The starting design is a 79-residue minibinder with three helices, modelled against a DUF695 domain-containing protein.

Target sequence: MSDADESVSAMETPIAPESGDEEHAVIAHFRLASGGFGEADQRELVYEAEQAMAAAVEAADVGEVDGNEFGGGEAVVYAYGPDADALFKVMESTLRGLPFRPAHVVLRRGDGESRLDL

Starting design: MSEKEIYEIIRNFYFVRLRSYRKGKRLFEPISEIVEKLFAKDDFSEEEKKIIKKVVEKLAKEFEPLVKKYKKEIKERKQ

Co-folded model of the target and the binder:
């Protein structure tokens, strides 16, 4: 009888990511001028851009803007839908309007990713 | 940066991560592990780290019911 079942908790091996039905994604990365979480005015610009893109993506029925993250001196915005190119087409003007550089977008299409510098 | 600002920032990204987990887009990751990766990337002061750890403890408790709910939902979908 094994007395060393020190396996890591089941919470570290969740089931859901093994589905084969990968949705497409647009993941936008921006280098903030400040480290850490950035400054309040920098975060506010990203929040406003996210809200605008969420409305536009919803209106065009191409997917969903799924939120943002701050840390490491970066801001990241996530969007998902059935077609990454259609998502990006709707989001592009707002993403390019943000003043943070360098910046890039990862387009995930189920069979691979491509990168686009902004 | 105030504790309130730090709380709102971390609460926001954790909610986003949990929503993505619920949708099957990400593996579950405890909030403490997410924040430890952040510490590895950033040059936060020791005082900021203490505040962040305090906030992480609060948020882990606050989100515990939602985490349980989402894990149950995912298990039921896979059944």
């Amino acid at each position: 009888m094994s007395d060393a079942d020190e396996s890591v908790s089941a919470m570290e091996t969740p089931i859901a990511p093994e589905s084969g039905d990968e949705e497409h994604a647009v993941i936008a990365h921006f280098r903030l001028a400040s480290g850490g979480f950035g400054e309040a005015d920098q975060r506010e610009l990203v929040y406003e851009a996210e809200q605008a893109m969420a409305a536009a993506v919803e209106a065009a029925d191409v997917g969903e803007v799924d939120g943002n993250e701050f840390g490491g001196g970066e801001a990241v915005v996530y969007a998902y839908g059935p077609d990454a190119d259609a998502l990006f087409k709707v989001m592009e003007s707002t993403l390019r309007g943000l003043p943070f550089r360098p910046a890039h977008v990862v387009l995930r299409r189920g069979d691979g990713e491509s990168r686009l510098d902004l | 940066m105030s504790e309130k600002e730090i709380y709102e920032i971390i609460r926001n990204f954790y909610f986003v991560r949990l929503r993505s987990y619920r949708k099957g887009k990400r593996l579950f990751e405890p909030i403490s592990e997410i924040v430890e990766k952040l510490f590895a990337k950033d040059d936060f002061s020791e005082e900021e780290k203490k505040i962040i750890k305090k906030v992480v403890e609060k948020l882990a408790k606050e989100f515990e019911p939602l985490v349980k709910k989402y894990k149950k939902e995912i298990k039921e979908r896979k059944q």

The binder's first helix lies along the target's strands, where binder R17, R19 and K23 pair with an acidic patch made of target E64, D66 and E69. Binder M1, I9, I10, F44 and I52 gather around target F37. All structures and binding effects here are computed predictions, not measurements. Each trial mutates the best design so far and is compared with it, and only improvements are carried forward.

## Trial 1

Does L27→Y make this a weaker binder?

Result: No, predicted binding is about the same. This loop residue trades contact with target P14 for contact with target I15, apparently an even exchange.

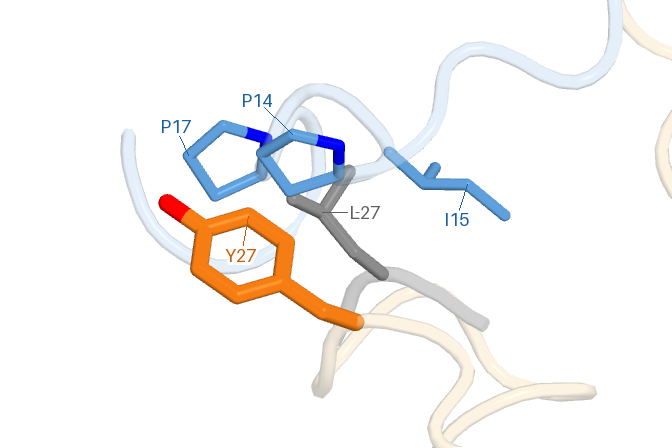
L27→Y near target P14, I15 and P17, with the old side chain gray, the new one orange and target residues blue. Throughout, dashed lines are the polar contacts of just the one model drawn; a bond that most other predictions lack is treated as absent in the text.

## Trial 2

Would S20→Q disrupt binding?

Result: No, it enhances predicted binding and is kept. In the first helix, serine hydrogen-bonds to target D66. Glutamine instead rests against target Y78 and hydrogen-bonds to target Y80, so its longer reach probably helps. Binder F13 and V16 also gain contacts, while binder R26 stops packing against target Y78.

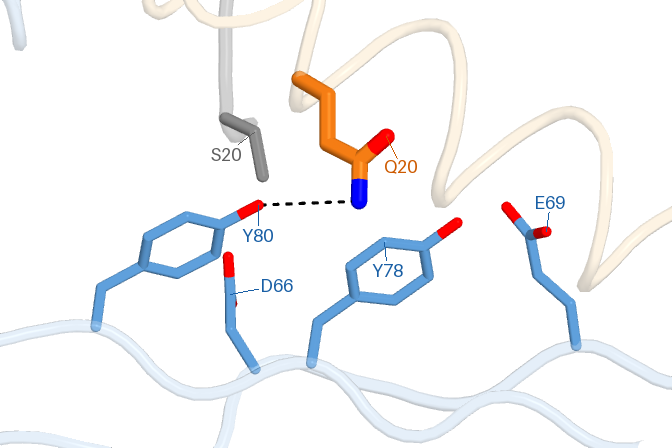
S20→Q with target D66, E69, Y78 and Y80.

## Trial 3

Does the E5→W + Q79→N variant bind more tightly or more loosely?

Result: Far more loosely, by prediction. The variant cannot be placed reliably on the target. Losing binder E5's salt bridge from the first helix to target R43 is a plausible cause, since the binder's terminal Q79 has no lasting contact, but neither mutation is tested alone.

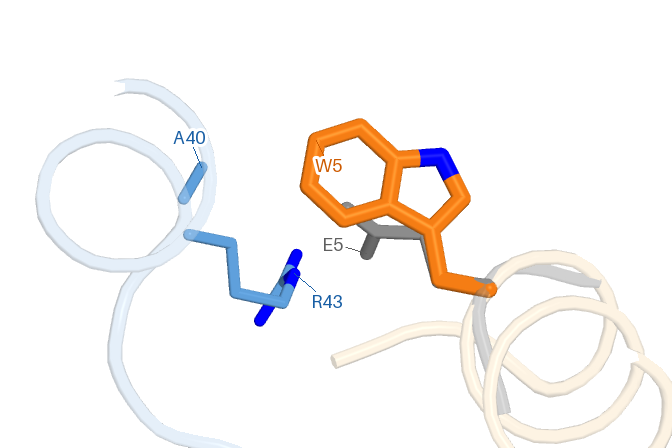
E5→W laid onto the earlier pose, near target A40 and R43.

## Trial 4

Which better describes the D43→S variant: a stronger binder or a weaker one?

Result: A weaker one, as modelled. Neither residue at this loop position steadily touches the target. Binder V16 loses contact with target E69, but the contacts offer no direct explanation.

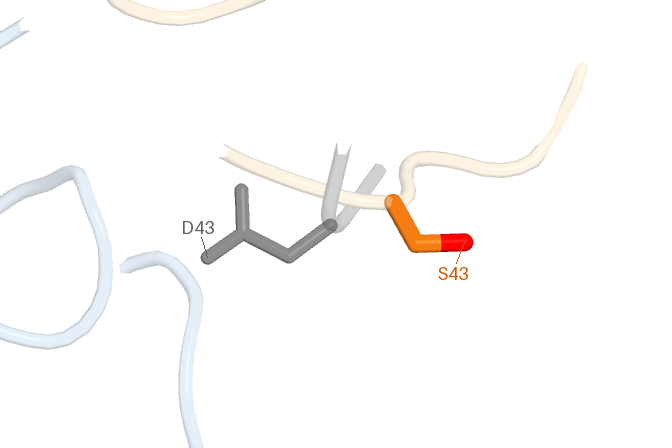
D43→S, with the old binder laid onto the new pose.

## Trial 5

If we swap in R77→N, does the binder hold on any differently?

Result: Not really; the predicted hold is similar. This third-helix position has no stable target partner before or after, although the binder shifts and its L27 meets target A16.

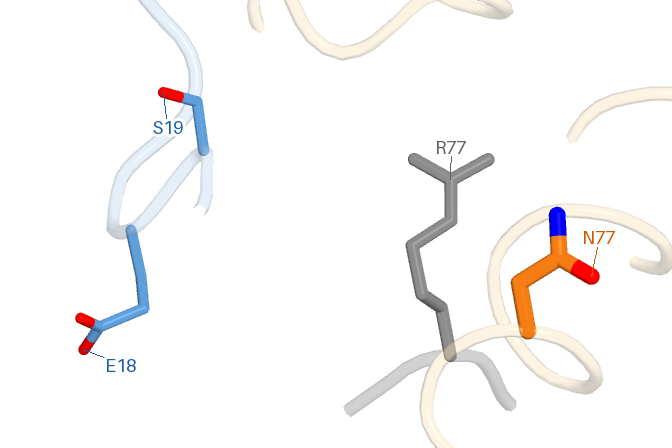
R77→N near target E18 and S19.

## Trial 6

Should G24→M + K75→L bind worse than the best design so far?

Result: Yes, it is predicted to bind far worse. Binder M24 reaches target R108, but the pose shifts and neighbouring binder K25 loses target E23 and Y80. Binder position 75, in the third helix, stays unengaged. The loop may need glycine's flexibility, though the pair leaves that unproven.

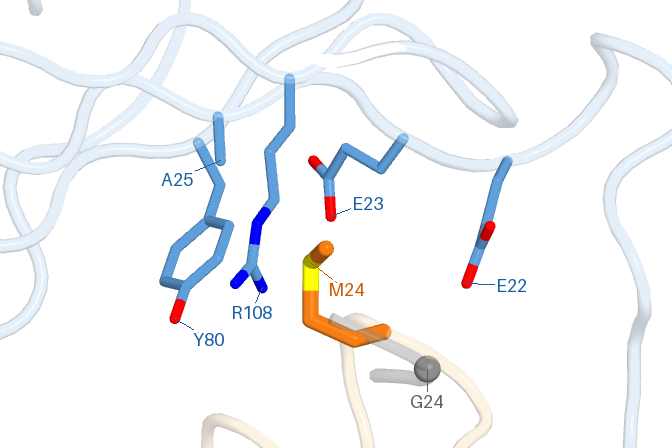
G24→M near target E23, Y80 and R108, with the old binder laid onto the new pose.

## Trial 7

Does F13→N weaken the binder?

Result: No, predicted binding is stronger, and N13 is kept. In the first helix, phenylalanine lies against target E69 and F70. Asparagine retains the E69 contact and hydrogen-bonds to the F70 backbone, suggesting that this strand suits a polar partner. As the pose adjusts, binder Q20 bonds to the backbone of target D66, and binder K25 pairs with target E64.

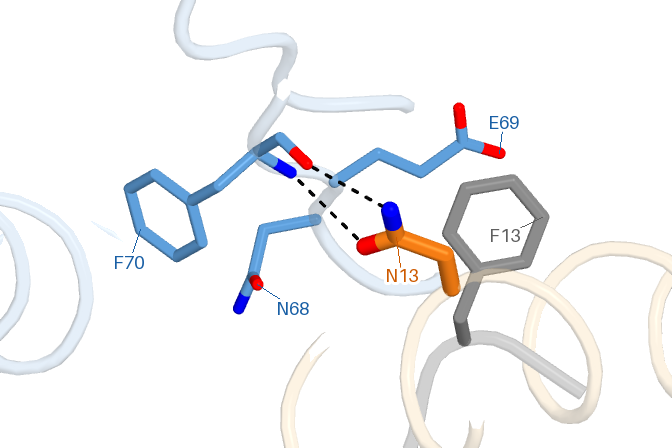
F13→N with target N68, E69 and F70.

## Trial 8

Would Q79→H disrupt binding?

Result: No, modelled binding looks undisturbed. The binder's last residue makes no persistent target contact in either form.

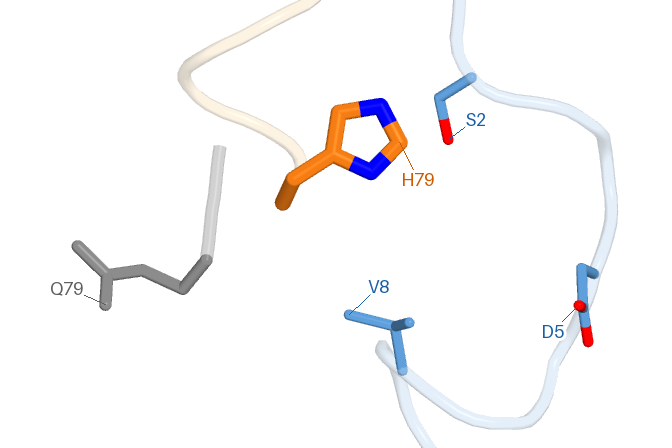
Q79→H near target S2, D5 and V8.

## Trial 9

Could you tell me whether K75→E binds more tightly or more loosely?

Result: Neither; it is expected to bind about as well. The pose shifts, but neither side chain engages the target, which probably makes this third-helix charge reversal tolerable.

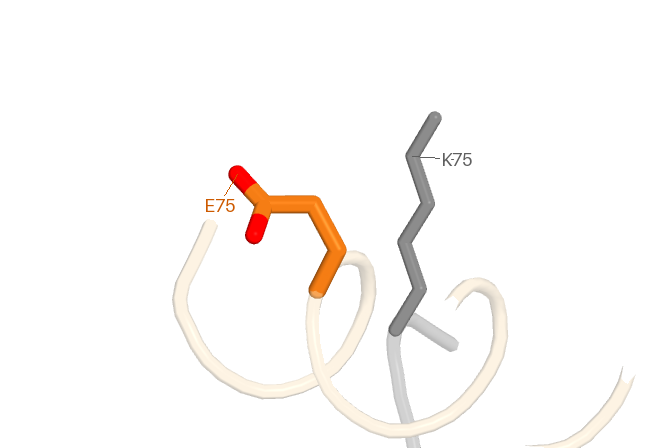
K75→E on the binder.

## Trial 10

Is the K75→Y variant a stronger binder or a weaker one?

Result: Neither; computed binding is comparable. An aromatic ring at the same position finds no regular partner on the target either.

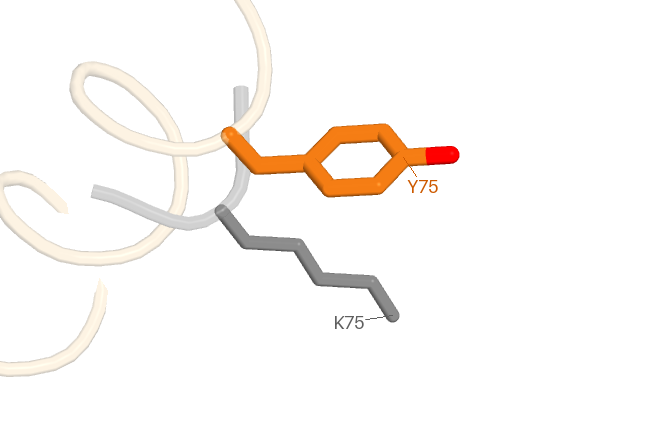
K75→Y on the binder.

## Trial 11

With Q20→Y swapped in, does the binder hold on differently?

Result: Yes, its predicted hold is far weaker. Glutamine bonds to the backbone of target D66 and lies against target Y78 and Y80. Tyrosine only leans on D66, and the binder sits in a different pose. The rigid ring may be too bulky for the space glutamine fills.

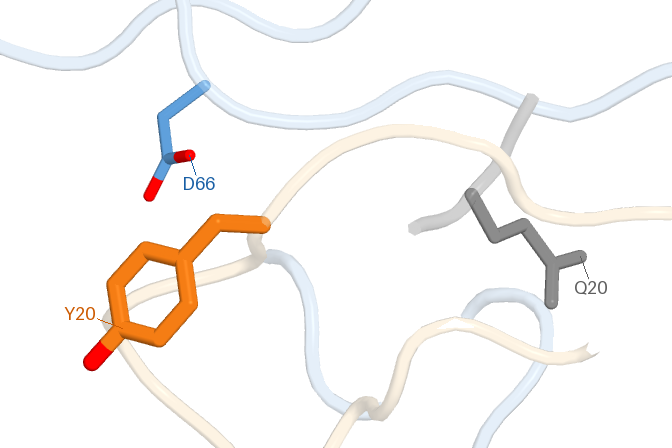
Q20→Y beside target D66, with the old binder laid onto the new pose.

## Trial 12

May I ask whether D42→S should bind worse?

Result: No, about the same in prediction. The loop aspartate hydrogen-bonds to the backbones of target G36 and G73 and touches target G72, all of which serine gives up. New contacts in the shifted pose may compensate, including a salt bridge from binder K78 to target E18.

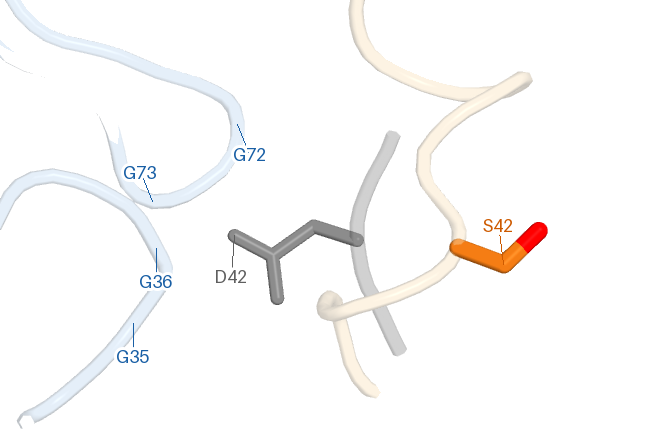
D42→S with target G35, G36, G72 and G73.

## Trial 13

Does R26→W make this a weaker binder?

Result: Yes, far weaker, as computed. The loop arginine hydrogen-bonds to target Y78, whereas tryptophan finds no lasting contact and the binder adopts another pose. A stiff ring apparently cannot replace arginine's long polar reach.

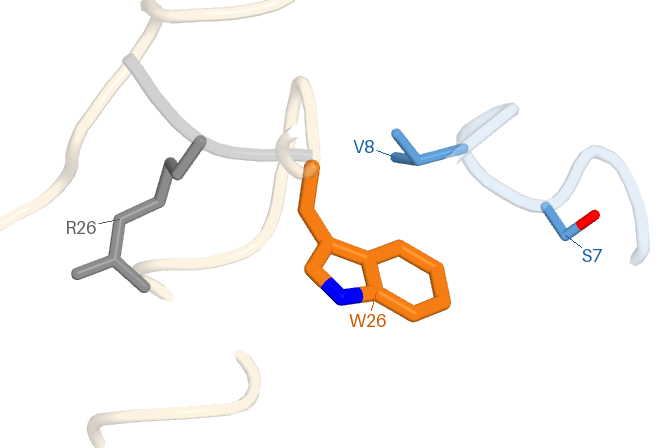
R26→W near target S7 and V8, with the old binder laid onto the new pose.

## Trial 14

Would K25→R disrupt binding?

Result: No, it improves predicted binding and is carried forward. The loop lysine forms salt bridges with target E23 and E64 and rests on target Y80. With a shift in pose, arginine keeps these and adds a bridge to target D66. Its broad charged tip probably spans the acidic cluster better.

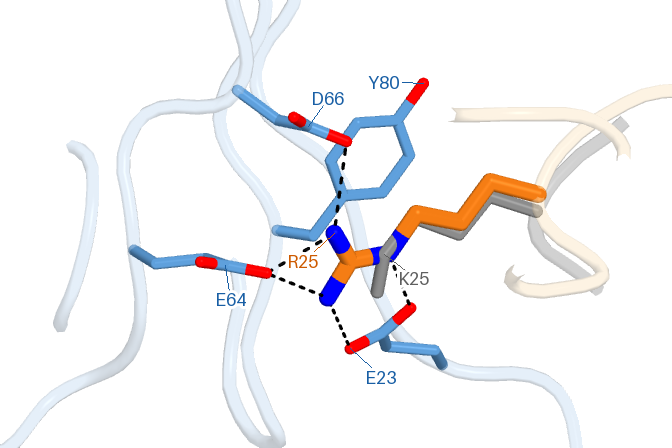
K25→R with target E23, E64, D66 and Y80.

## Trial 15

Does L27→P tighten or loosen binding?

Result: Neither, according to the prediction. Leucine has no steady contact at this stage, while proline touches target I15 and binder R26 meets target P14. Contacts lost by binder Q20 and D42 as the pose shifts may cancel those gains.

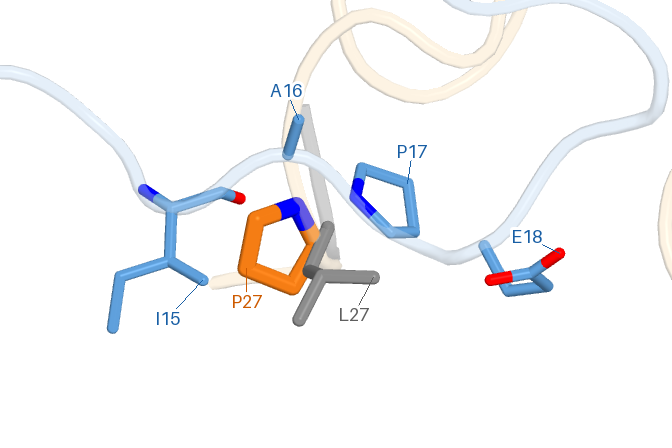
L27→P near target I15, A16, P17 and E18.

## Trial 16

Which describes N12→L + K78→E: stronger or weaker?

Result: Neither; modelled binding is equivalent. In the first helix, leucine forfeits asparagine's hydrogen bonds to target N68, and some packing elsewhere lapses. Binder position 78, near the chain's end, is unengaged either way. Those bonds seem dispensable, at least in this pairing.

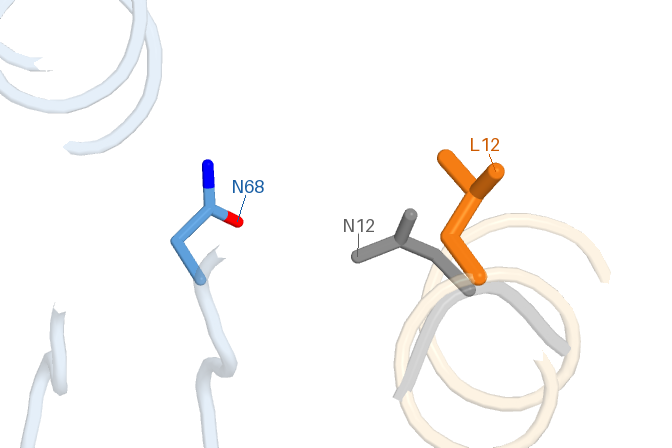
N12→L beside target N68.

## Trial 17

If we swap in I9→S + I52→L, does the hold change?

Result: Yes, the predicted hold weakens. In the first helix, binder I9 touches target F37 and R43, while serine reaches only F37. Binder position 52, in the third helix, still meets F37 as leucine. Thinner hydrophobic cover around that ring is a likely cause, but either mutation could contribute.

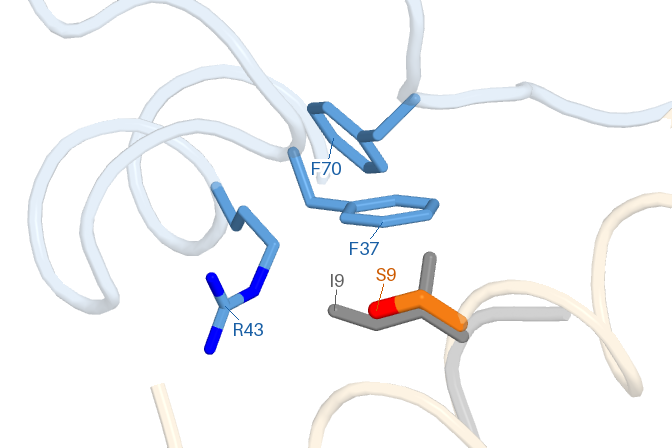
I9→S with target F37, R43 and F70.

## Trial 18

Should E5→R + V16→K bind worse than the best design so far?

Result: Yes, it is expected to bind worse. Both sit in the first helix. Binder R5 replaces a salt bridge to target R43 with a nearby like charge, and binder K16 keeps target G67 but exchanges target Y78 for N68. Repulsion and altered packing may outweigh salt bridges gained elsewhere, though the mutations' shares cannot be separated.

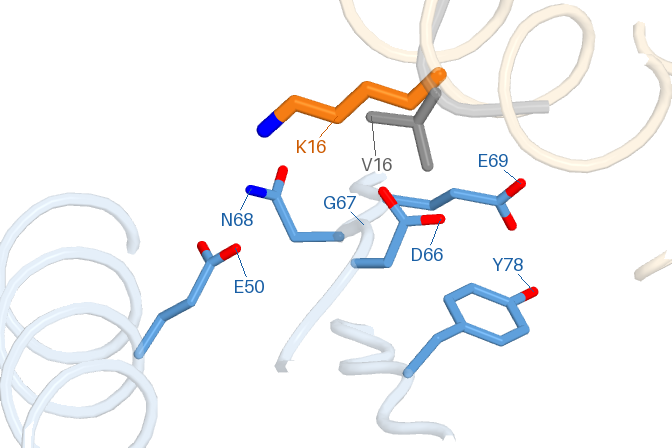
V16→K with target D66, G67, N68, E69 and Y78.

## Trial 19

Does I31→L + F44→H weaken the binder?

Result: No, predicted binding strengthens, and both are kept. The loop histidine preserves phenylalanine's contacts with target G36 and F37 and adds a hydrogen bond to the backbone of target G72. In the shifted pose, binder D43 pairs with target R31 and bonds to target G36, which binder D42 releases. Binder position 31, in the second helix, has no steady target contact, so histidine is the likelier contributor, though it is not tested alone.

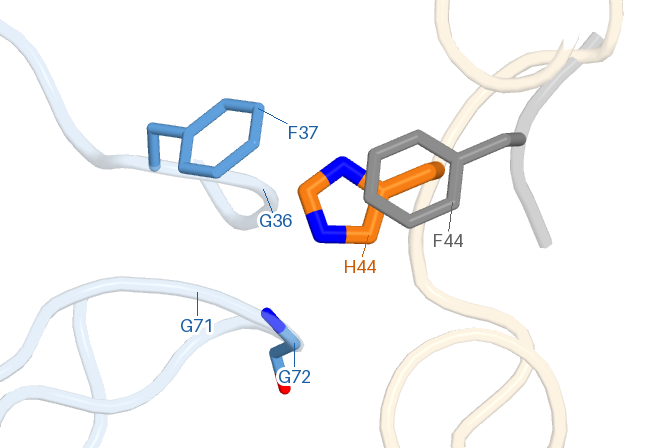
F44→H with target G36, F37, G71 and G72, with the old binder laid onto the new pose.

## What does this target want?

The best design overall carries F13→N + S20→Q + K25→R + I31→L + F44→H. It is predicted to bind far better than the starting design, with a confidently modelled interface.

Final design: MSEKEIYEIIRNNYFVRLRQYRKGRRLFEPLSEIVEKLFAKDDHSEEEKKIIKKVVEKLAKEFEPLVKKYKKEIKERKQ

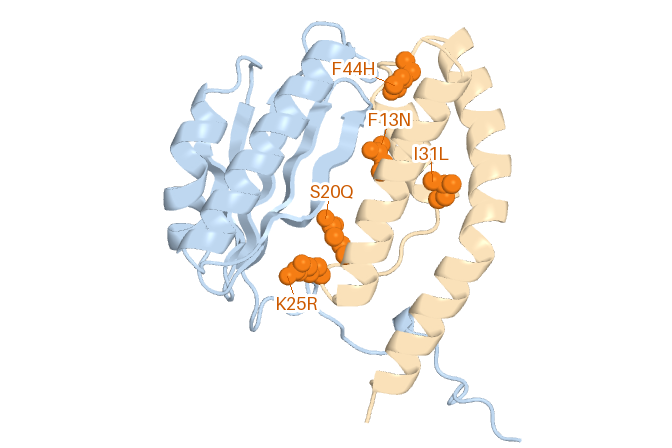
The final complex, with the target pale blue, the binder pale orange and side chains that differ from the start as orange spheres.

The predictions favor positive side chains facing the target's acidic patch: binder R17 at target E69, and binder R19, K23 and R25 around target E23, E64 and D66. At binder position 25, arginine is preferred to lysine. Along the target's strands, they favor amides that can hydrogen-bond to backbone, with asparagine over phenylalanine at binder position 13 and glutamine over serine or tyrosine at 20.

Around target F37, they favor hydrophobic cover from residues such as binder I9, I10 and I52, alongside a ring at binder position 44 that can also hydrogen-bond. Acidic binder E5 and D43 complement target R43 and R31, respectively.

The predictions argue against tyrosine at binder position 20, tryptophan at 26 and serine at 43. Paired mutations also suggest caution about removing the binder's acid at 5, shrinking I9, charging V16 or replacing G24. The single mutations tried at binder positions 27, 42, 75, 77 and 79 make little predicted difference.